# Antibody Fv designs against a bacterial HotDog ACOT-type domain-containing protein

Target sequence: MAKKELVIKVVAMPRDINPDGDMFGGWILSQMDLAAYLHVRKHTRARVVTVAIDNIVFHHPVFIGDCLICYAITEKIGRTSITVKIDVIVERKEGHAQQQVTEGRFTFVAIGEDKKPVPLING

Starting Fv, with heavy (HC) and light (LC) chains each numbered sequentially: VH: EVQLQESGAELMKPGASVKISCKATGYTYTMGNIEWIKQRPGHSLEWIGEINDAIEKAYYNEKVKGKVTFTADASSNTAYMQLSSLTSEDSAVYYCARTYNMGQYWGQGTTLTVSS VL: DIELTQSPATLSVTPGDSVSLSCRASQSVSRLFHWYQQKSHESPRLLIKYAKRRESGIPSRFSGSGSGTDFTLSINSVETEDFGVYFCQQQYSRPYTFGGGTKLDIK

Backbone model:
């Protein structure tokens, strides 16, 4: 059984806010992509690239100063691809409450020197 | 369309246990955070707690410590709340609720009646 | 636990009136504060989230104001469909407590 991994814990900084003062969804997605990549690196030494991002849902806003926490779990391992589910929790700057703010799925493909798909695992 | 469907009304005797379900439908989904809220007749809403499948944690109001247990089954998109050692003070409507895609959704409520 | 005190307990008005409902927290809850409407025999409905943000599908006659400890829900030109009970909730610190409610009745 795959186990959930806490991969990233980062403070939301002012540089990445939208005009309304909420953190940009793009910044959140970049943290999720990084978390997914770091998780995938545990399954393969091959070079991997993100090929699909699916089912992204933003449930709650993320505010400046919140602590963004990304959890990763492997959903599917194919011959050349791997799909990771990322769940994002915030710990609010004030108080101790945690909220699930975002979720999504990231698919990576292992690539060779010619950038064509190769097996995730030589074997 | 997003919906939370709770299990039906329950009539129970003191001392028994009951398990209330909350099934989520209407979206492409993995199990997320489900909150449980109690409302006794003529009273306000009382937050019982929540279960977050993503971090495998449940949080309970101290007032229900030892009374309530939350579980979830991600394969069926169903959350459960079990109440044990029922008393008349447990007679209430019980709601489940979730925030999804910036919207908030509530179950229809499960009426629990505990009588001798 | 953070206590939320709503006032008044009951408010009787005529359709067309404008009203304000008050909720006070026993300590600051920042903007992690929400307003709900509950009609008889229905589940609660979120009206205003994070003190001031109207939920999708909620009429513009509803607005929220305040931060910290003092919050107000305003209804400009009450309509017959607005009668019911209104609850505030804080989501700053567990347990996420609700206020006692304000019943909005037709006069």
């Amino acid at each position: 059984m795959a186990k959930k991994e806490l991969v990233i814990k980062v403070v939301a900084m002012p540089r990445d806010i939208n005009p309304d003062g909420d953190m940009f969804g793009g910044w959140i997605l970049s943290q999720m992509d990084l978390a997914a990549y770091l998780h995938v690196r545990k399954h393969t030494r091959a070079r991997v690239v993100t090929v699909a991002i699916d089912n992204i849902v933003f449930h709650h806003p993320v505010f400046i100063g919140d602590c963004l926490i990304c959890y990763a779990i492997t959903e599917k391992i194919g011959r050349t691809s791997i799909t990771v589910k990322i769940d994002v929790i915030v710990e609010r700057k004030e108080g101790h409450a945690q909220q699930q703010v975002t979720e999504g799925r990231f698919t990576f493909v292992a690539i060779g020197e010619d950038k064509k798909p190769v097996p995730l695992i030589n074997g | 369309e997003v919906q939370l469907q709770e299990s039906g009304a329950e009539l129970m005797k003191p001392g028994a246990s009951v398990k209330i379900s909350c099934k989520a439908t209407g979206y492409t989904y993995t199990m997320g955070n489900i909150e449980w809220i109690k409302q006794r007749p003529g009273h306000s809403l009382e937050w019982i707690g929540e279960i977050n499948d993503a971090i495998e944690k449940a949080y309970y109001n101290e007032k229900v410590k030892g009374k309530v247990t939350f579980t979830a089954d991600a394969s069926s998109n169903t959350a459960y709340m079990q109440l044990s050692s029922l008393t008349s003070e447990d007679s209430a409507v019980y709601y489940c609720a979730r925030t999804y895609n910036m919207g908030q959704y509530w179950g229809q409520g499960t009426t629990l009646t505990v009588s001798s | 636990d953070i206590e939320l005190t709503q006032s008044p307990a009951t408010l009787s008005v005529t359709p067309g009136d404008s009203v304000s409902l008050s909720c006070r927290a026993s300590q600051s809850v920042s903007r992690l504060f929400h307003w709900y409407q509950q009609k008889s025999h229905e589940s609660p409905r979120l009206l205003i989230k994070y003190a001031k943000r109207r939920e999708s599908g909620i009429p513009s006659r509803f607005s929220g104001s305040g931060s910290g400890t003092d919050f107000t829900l305003s209804i400009n030109s009450v309509e017959t469909e607005d009668f019911g009970v209104y609850f505030c909730q804080q989501q700053y610190s567990r347990p996420y407590t609700f206020g006692g409610g304000t019943k909005l009745d037709i006069k």

Every binding outcome is a prediction drawn from a computed structure, and neither is measured.

## Design 1

How does HC N52->I + HC E56->D + LC R94->Y compare with the starting Fv?

Result: Predicted binding is improved, and this design becomes the incumbent. In CDR-L3, LC R94 only grazes target H96, A97 and Q98, whereas tyrosine packs on A97 and hydrogen-bonds to the Q98 backbone. In CDR-H2, HC I52 trades a faint contact with target I89 for packing on Q98, while position 56 makes no steady contact either way. HC N33 also gains hydrogen bonds to the target Q98 and Q100 backbone, though bonds elsewhere are lost. A closer fit along this strand may explain the gain, but no single replacement can be credited.

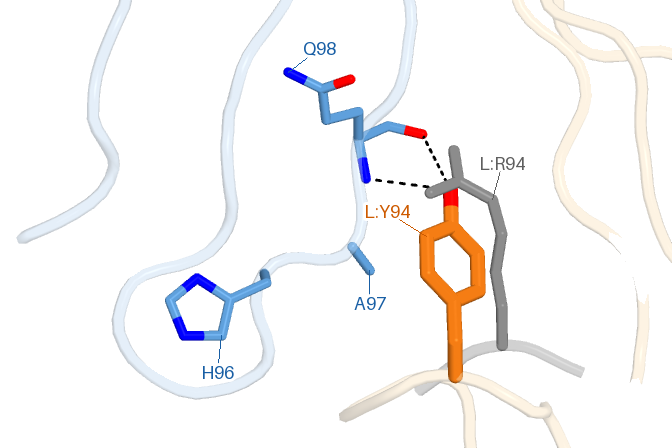
LC R94->Y beside target H96, A97 and Q98, with the old side chain gray, the new one orange and target residues blue. Each close-up shows one of several predicted models, with close polar atoms joined by dashes; the text counts only contacts that most of the models share.

## Design 2

What happens with HC T30->S + HC M31->I + LC Y94->R?

Result: Predicted binding is essentially unchanged, so the incumbent stays. In CDR-H1, HC S30 turns a slight contact with target E103 into a hydrogen bond, and position 31 remains unengaged. Restoring LC R94 gives up the tyrosine's contacts, and the HC N33 bonds disappear. New hydrogen bonds from HC M102 to target F58 and LC S30 to target E94 may compensate.

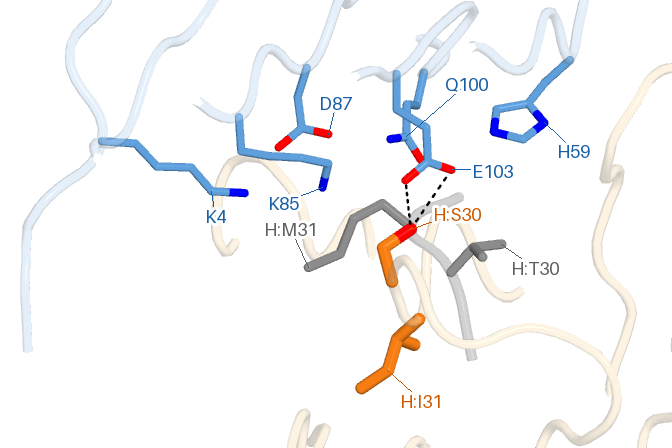
HC T30->S + HC M31->I, with target residues including H59, Q100 and E103.

## Design 3

How does HC N33->R fare?

Result: It ranks worse than the incumbent. This CDR-H1 arginine still packs on target Q99 but lacks the asparagine's hydrogen bonds to the Q98 and Q100 backbone, and HC I52 loses its packing on Q98. A compact amide probably suits the strand edge better than a long, charged side chain.

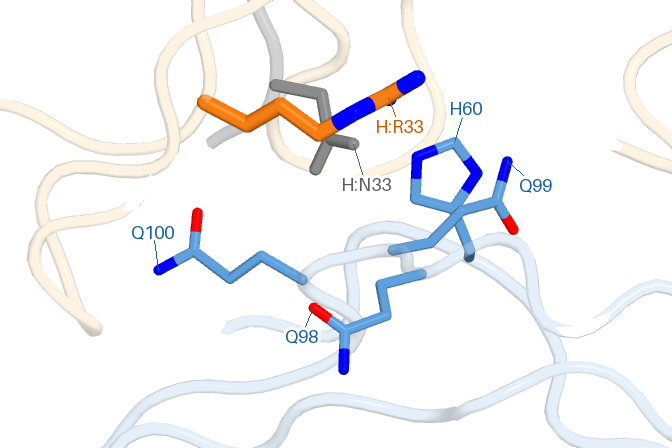
HC N33->R near target Q98, Q99 and Q100.

## Design 4

What is the effect of HC Y100->G + HC N101->D + LC Y50->W + LC S93->V?

Result: The design scores far below the incumbent, and no reliable bound arrangement emerges. In the incumbent, CDR-H3 residues HC Y100 and N101 engage target V57 and H59, LC Y50 meets target H60, P61 and F63, and LC S93 rests on target G95. Removing a ring and adding a charge in CDR-H3 could be costly, but the effects cannot be separated.

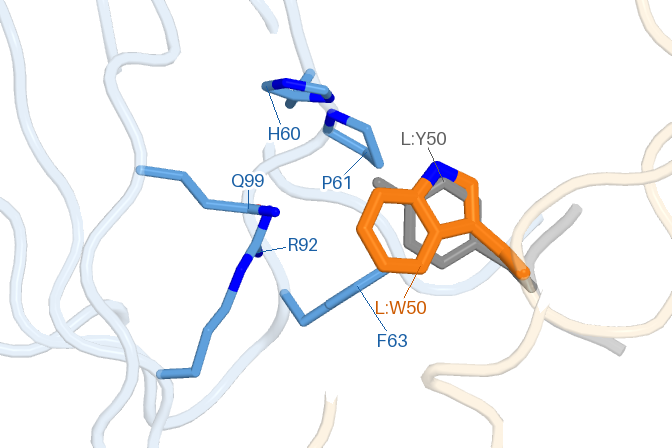
LC Y50->W with target H60, P61 and F63.

## Design 5

Where does HC I52->A + LC Y50->W + LC Y94->F rank?

Result: It is predicted to bind worse than the incumbent. HC A52 no longer reaches target Q98. LC W50 and F94 keep their packing, but without tyrosine hydroxyls they lose the hydrogen bonds to target H60 and the Q98 backbone, respectively. The HC N33 bonds also vanish. Aromatic packing alone appears insufficient, although any of these replacements could contribute.

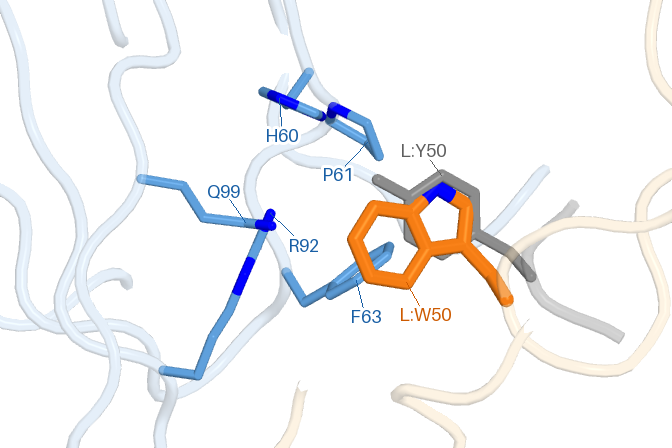
LC Y50->W beside target H60, P61 and F63.

## Design 6

What does HC Y29->S do?

Result: The replacement is predicted to be helpful and is carried into the new incumbent. The CDR-H1 tyrosine has no steady target contact, whereas serine hydrogen-bonds to target E103, and neighboring HC T30 now packs on target H59. A small hydroxyl suits a carboxylate partner, and shedding the ring may let the loop settle closer.

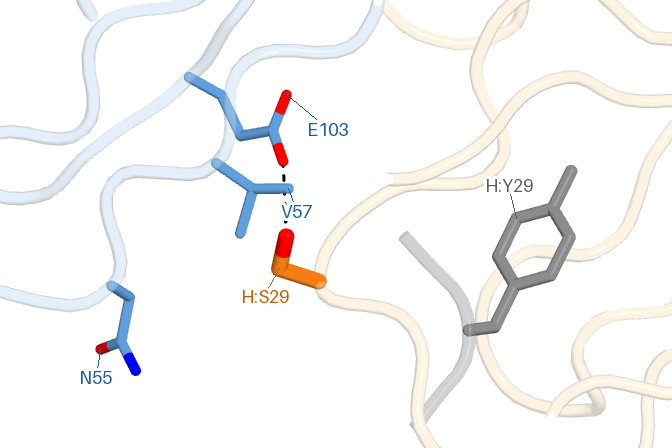
HC Y29->S near target N55, V57 and E103, with the old binder laid onto the new pose.

## Design 7

Does HC D53->T alter the prediction?

Result: It ranks about level with the incumbent, which stays. Neither residue at this CDR-H2 position holds a steady target contact here. HC K57 gains a hydrogen bond to target Q98, perhaps offsetting the lost contacts of HC T30 with target Q100 and HC I55 with target I89.

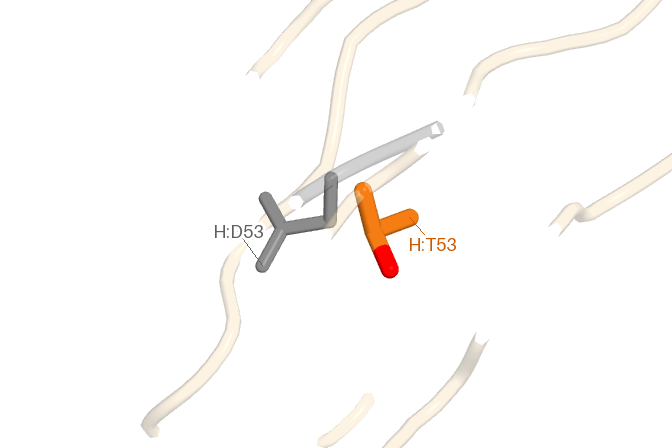
HC D53->T, with no target residue close enough to be drawn.

## Design 8

How does HC A54->R compare with the incumbent?

Result: Predicted binding is greatly reduced. The CDR-H2 alanine packs on target D87 and hydrogen-bonds through its backbone to target K4. Arginine keeps both contacts and adds a salt bridge to D87, but puts its positive charge close to that of K4. HC T30 also loses its packing on target H59 and E103. Repulsion and added bulk plausibly outweigh the salt bridge.

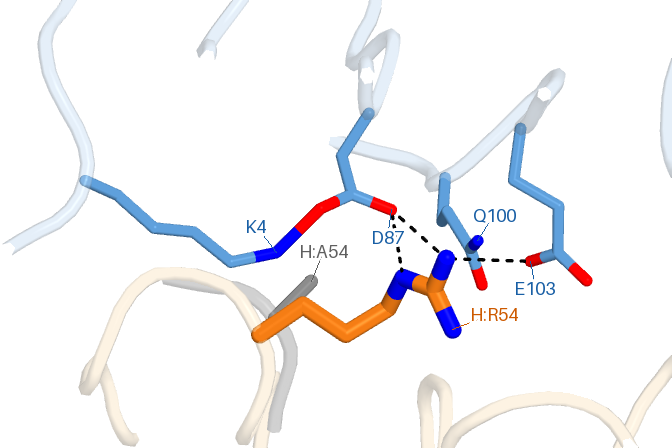
HC A54->R near target K4 and D87.

## Design 9

What follows from LC Y50->N?

Result: This replacement is predicted to be harmful. In CDR-L2, tyrosine hydrogen-bonds to target H60 and packs on P61 and F63. Asparagine loses the bond and only brushes those rings. The site seems to favor a side chain offering both a broad nonpolar face and a polar tip.

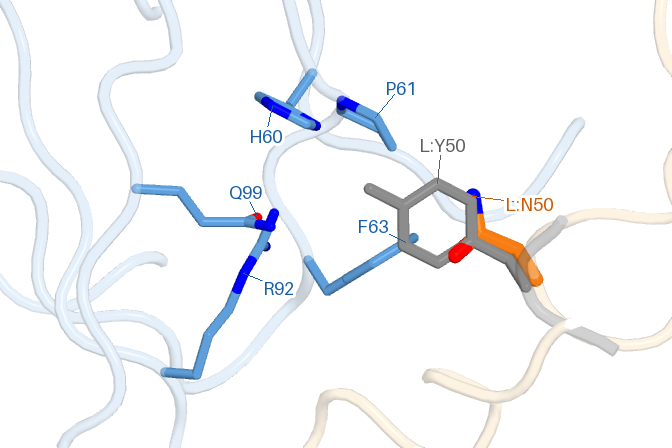
LC Y50->N beside target H60, P61 and F63.

## Design 10

How does HC A54->V + LC Y94->R + LC Y96->R fare?

Result: It ranks far worse than the incumbent. HC V54 packs more widely, on target Y71, D87, I89 and Q100, but loses the backbone bond to target K4, while HC I55 loses contact with I89. Branching may crowd this spot. In CDR-L3, both arginines give up packing on target A97: LC R94 loses the tyrosine's hydrogen bond and merely skims the surface, and LC R96 finds no steady partner. Either chain could account for the drop.

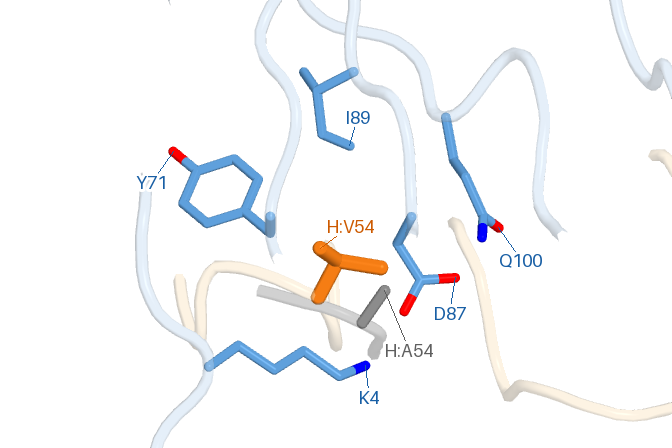
HC A54->V among target K4, Y71, D87, I89 and Q100.

## Design 11

What is the outcome of HC G32->N?

Result: The design scores below the incumbent. Asparagine packs on target Q100, which this CDR-H1 glycine hardly touches, but HC T30 loses its contacts with target H59, Q100 and E103. Despite new backbone bonds elsewhere, adding a side chain may disturb a loop shape that glycine permits.

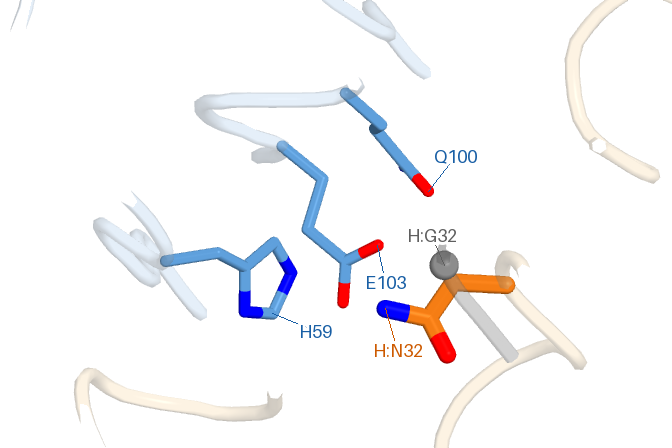
HC G32->N near target H59, Q100 and E103.

## Design 12

What does HC Y27->R change?

Result: The replacement is predicted to be harmless but offers no gain, so the incumbent stays. Neither side chain at this CDR-H1 position steadily contacts the target, which probably explains the tolerance.

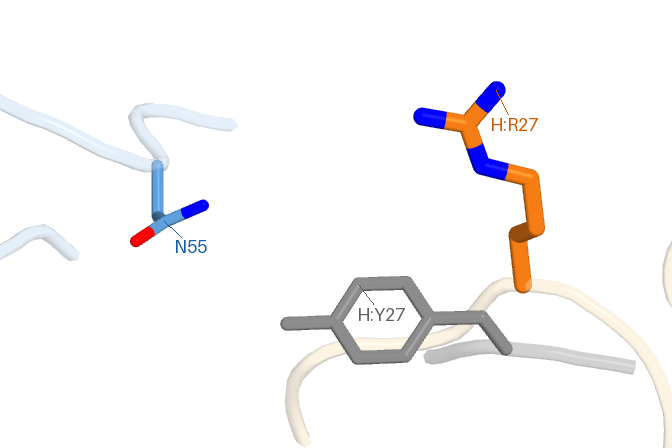
HC Y27->R with target N55.

## Design 13

Where does HC A54->S + HC M102->N + LC Y94->M rank?

Result: It is predicted to bind much worse than the incumbent. HC S54 keeps alanine's contacts and adds a hydrogen bond to target Q100. However, HC N102 in CDR-H3 loses methionine's packing on target F58, H59 and H60, and LC M94 loses the tyrosine's hold on target A97 and Q98. These losses are plausible causes, since a short amide poorly replaces a flexible nonpolar chain, but none is tested alone.

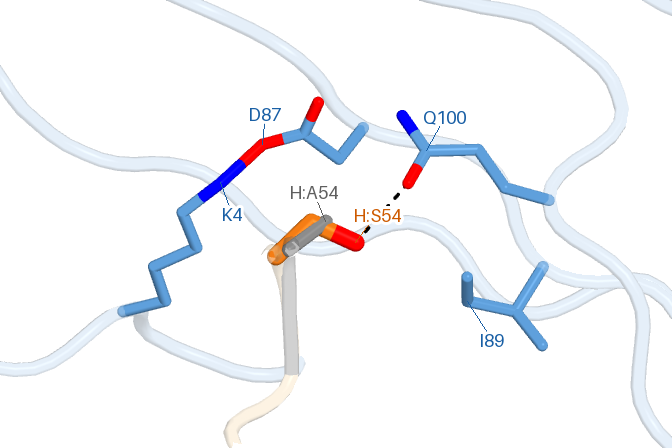
HC A54->S near target K4, D87 and Q100.

## Design 14

What happens with HC N33->Q + HC A58->V + LC Y92->S + LC Y96->R?

Result: This design scores above the incumbent and replaces it. HC Q33 preserves the bonds to the target Q98 and Q100 backbone and adds one from its own backbone to Q100. HC position 58 stays out of contact. LC S92 trades tyrosine's contacts with target E94 and G95 for hydrogen bonds to the backbone of G95, H96 and A97. LC R96, unengaged in design 10, now gives up A97 packing for a bond to the target Q98 backbone. HC D56 also forms a salt bridge with target K4. Fuller backbone pairing may explain the gain, though the replacements are not isolated.

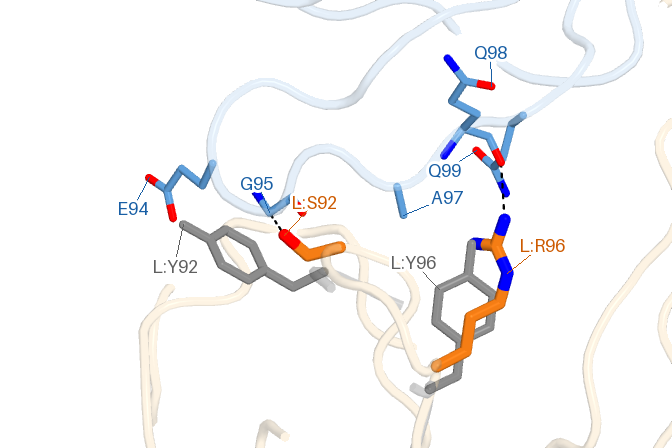
LC Y92->S + LC Y96->R beside target E94, G95, A97, Q98 and Q99.

## The final Fv and what the target favors

Design 14 is the best overall, carrying the replacements from designs 1, 6 and 14. It ranks far better than the start, with a confidently predicted interface.

Final sequence: VH: EVQLQESGAELMKPGASVKISCKATGYTSTMGQIEWIKQRPGHSLEWIGEIIDAIDKVYYNEKVKGKVTFTADASSNTAYMQLSSLTSEDSAVYYCARTYNMGQYWGQGTTLTVSS VL: DIELTQSPATLSVTPGDSVSLSCRASQSVSRLFHWYQQKSHESPRLLIKYAKRRESGIPSRFSGSGSGTDFTLSINSVETEDFGVYFCQQQSSYPRTFGGGTKLDIK

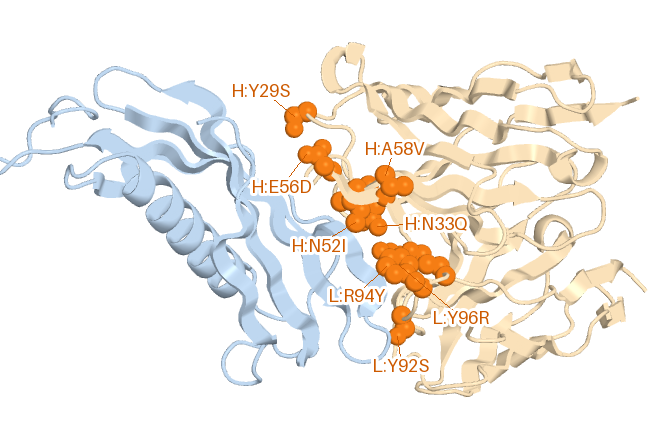
The final complex, with the target pale blue, the binder pale orange and side chains that differ from the start as orange spheres.

The predictions favor hydrogen bonds to the target backbone from G95 to Q100, supplied by an amide at HC 33 and, in combination, LC S92, Y94 and R96. Along target V57 to F63, they favor ring and nonpolar packing from LC Y50, HC Y100 and HC M102, with the clearest evidence for LC Y50. Near target E103, they favor a small polar residue at HC 29 and glycine at HC 32. Beside target K4 and D87, alanine at HC 54 is the best-supported choice.

The predictions disfavor arginine at HC 33 or 54, asparagine at HC 32 or LC 50, and combinations that strip packing from CDR-H3. A new salt bridge or wider packing can come with worse predicted binding, so each added contact needs weighing against nearby charges and what its neighbors lose.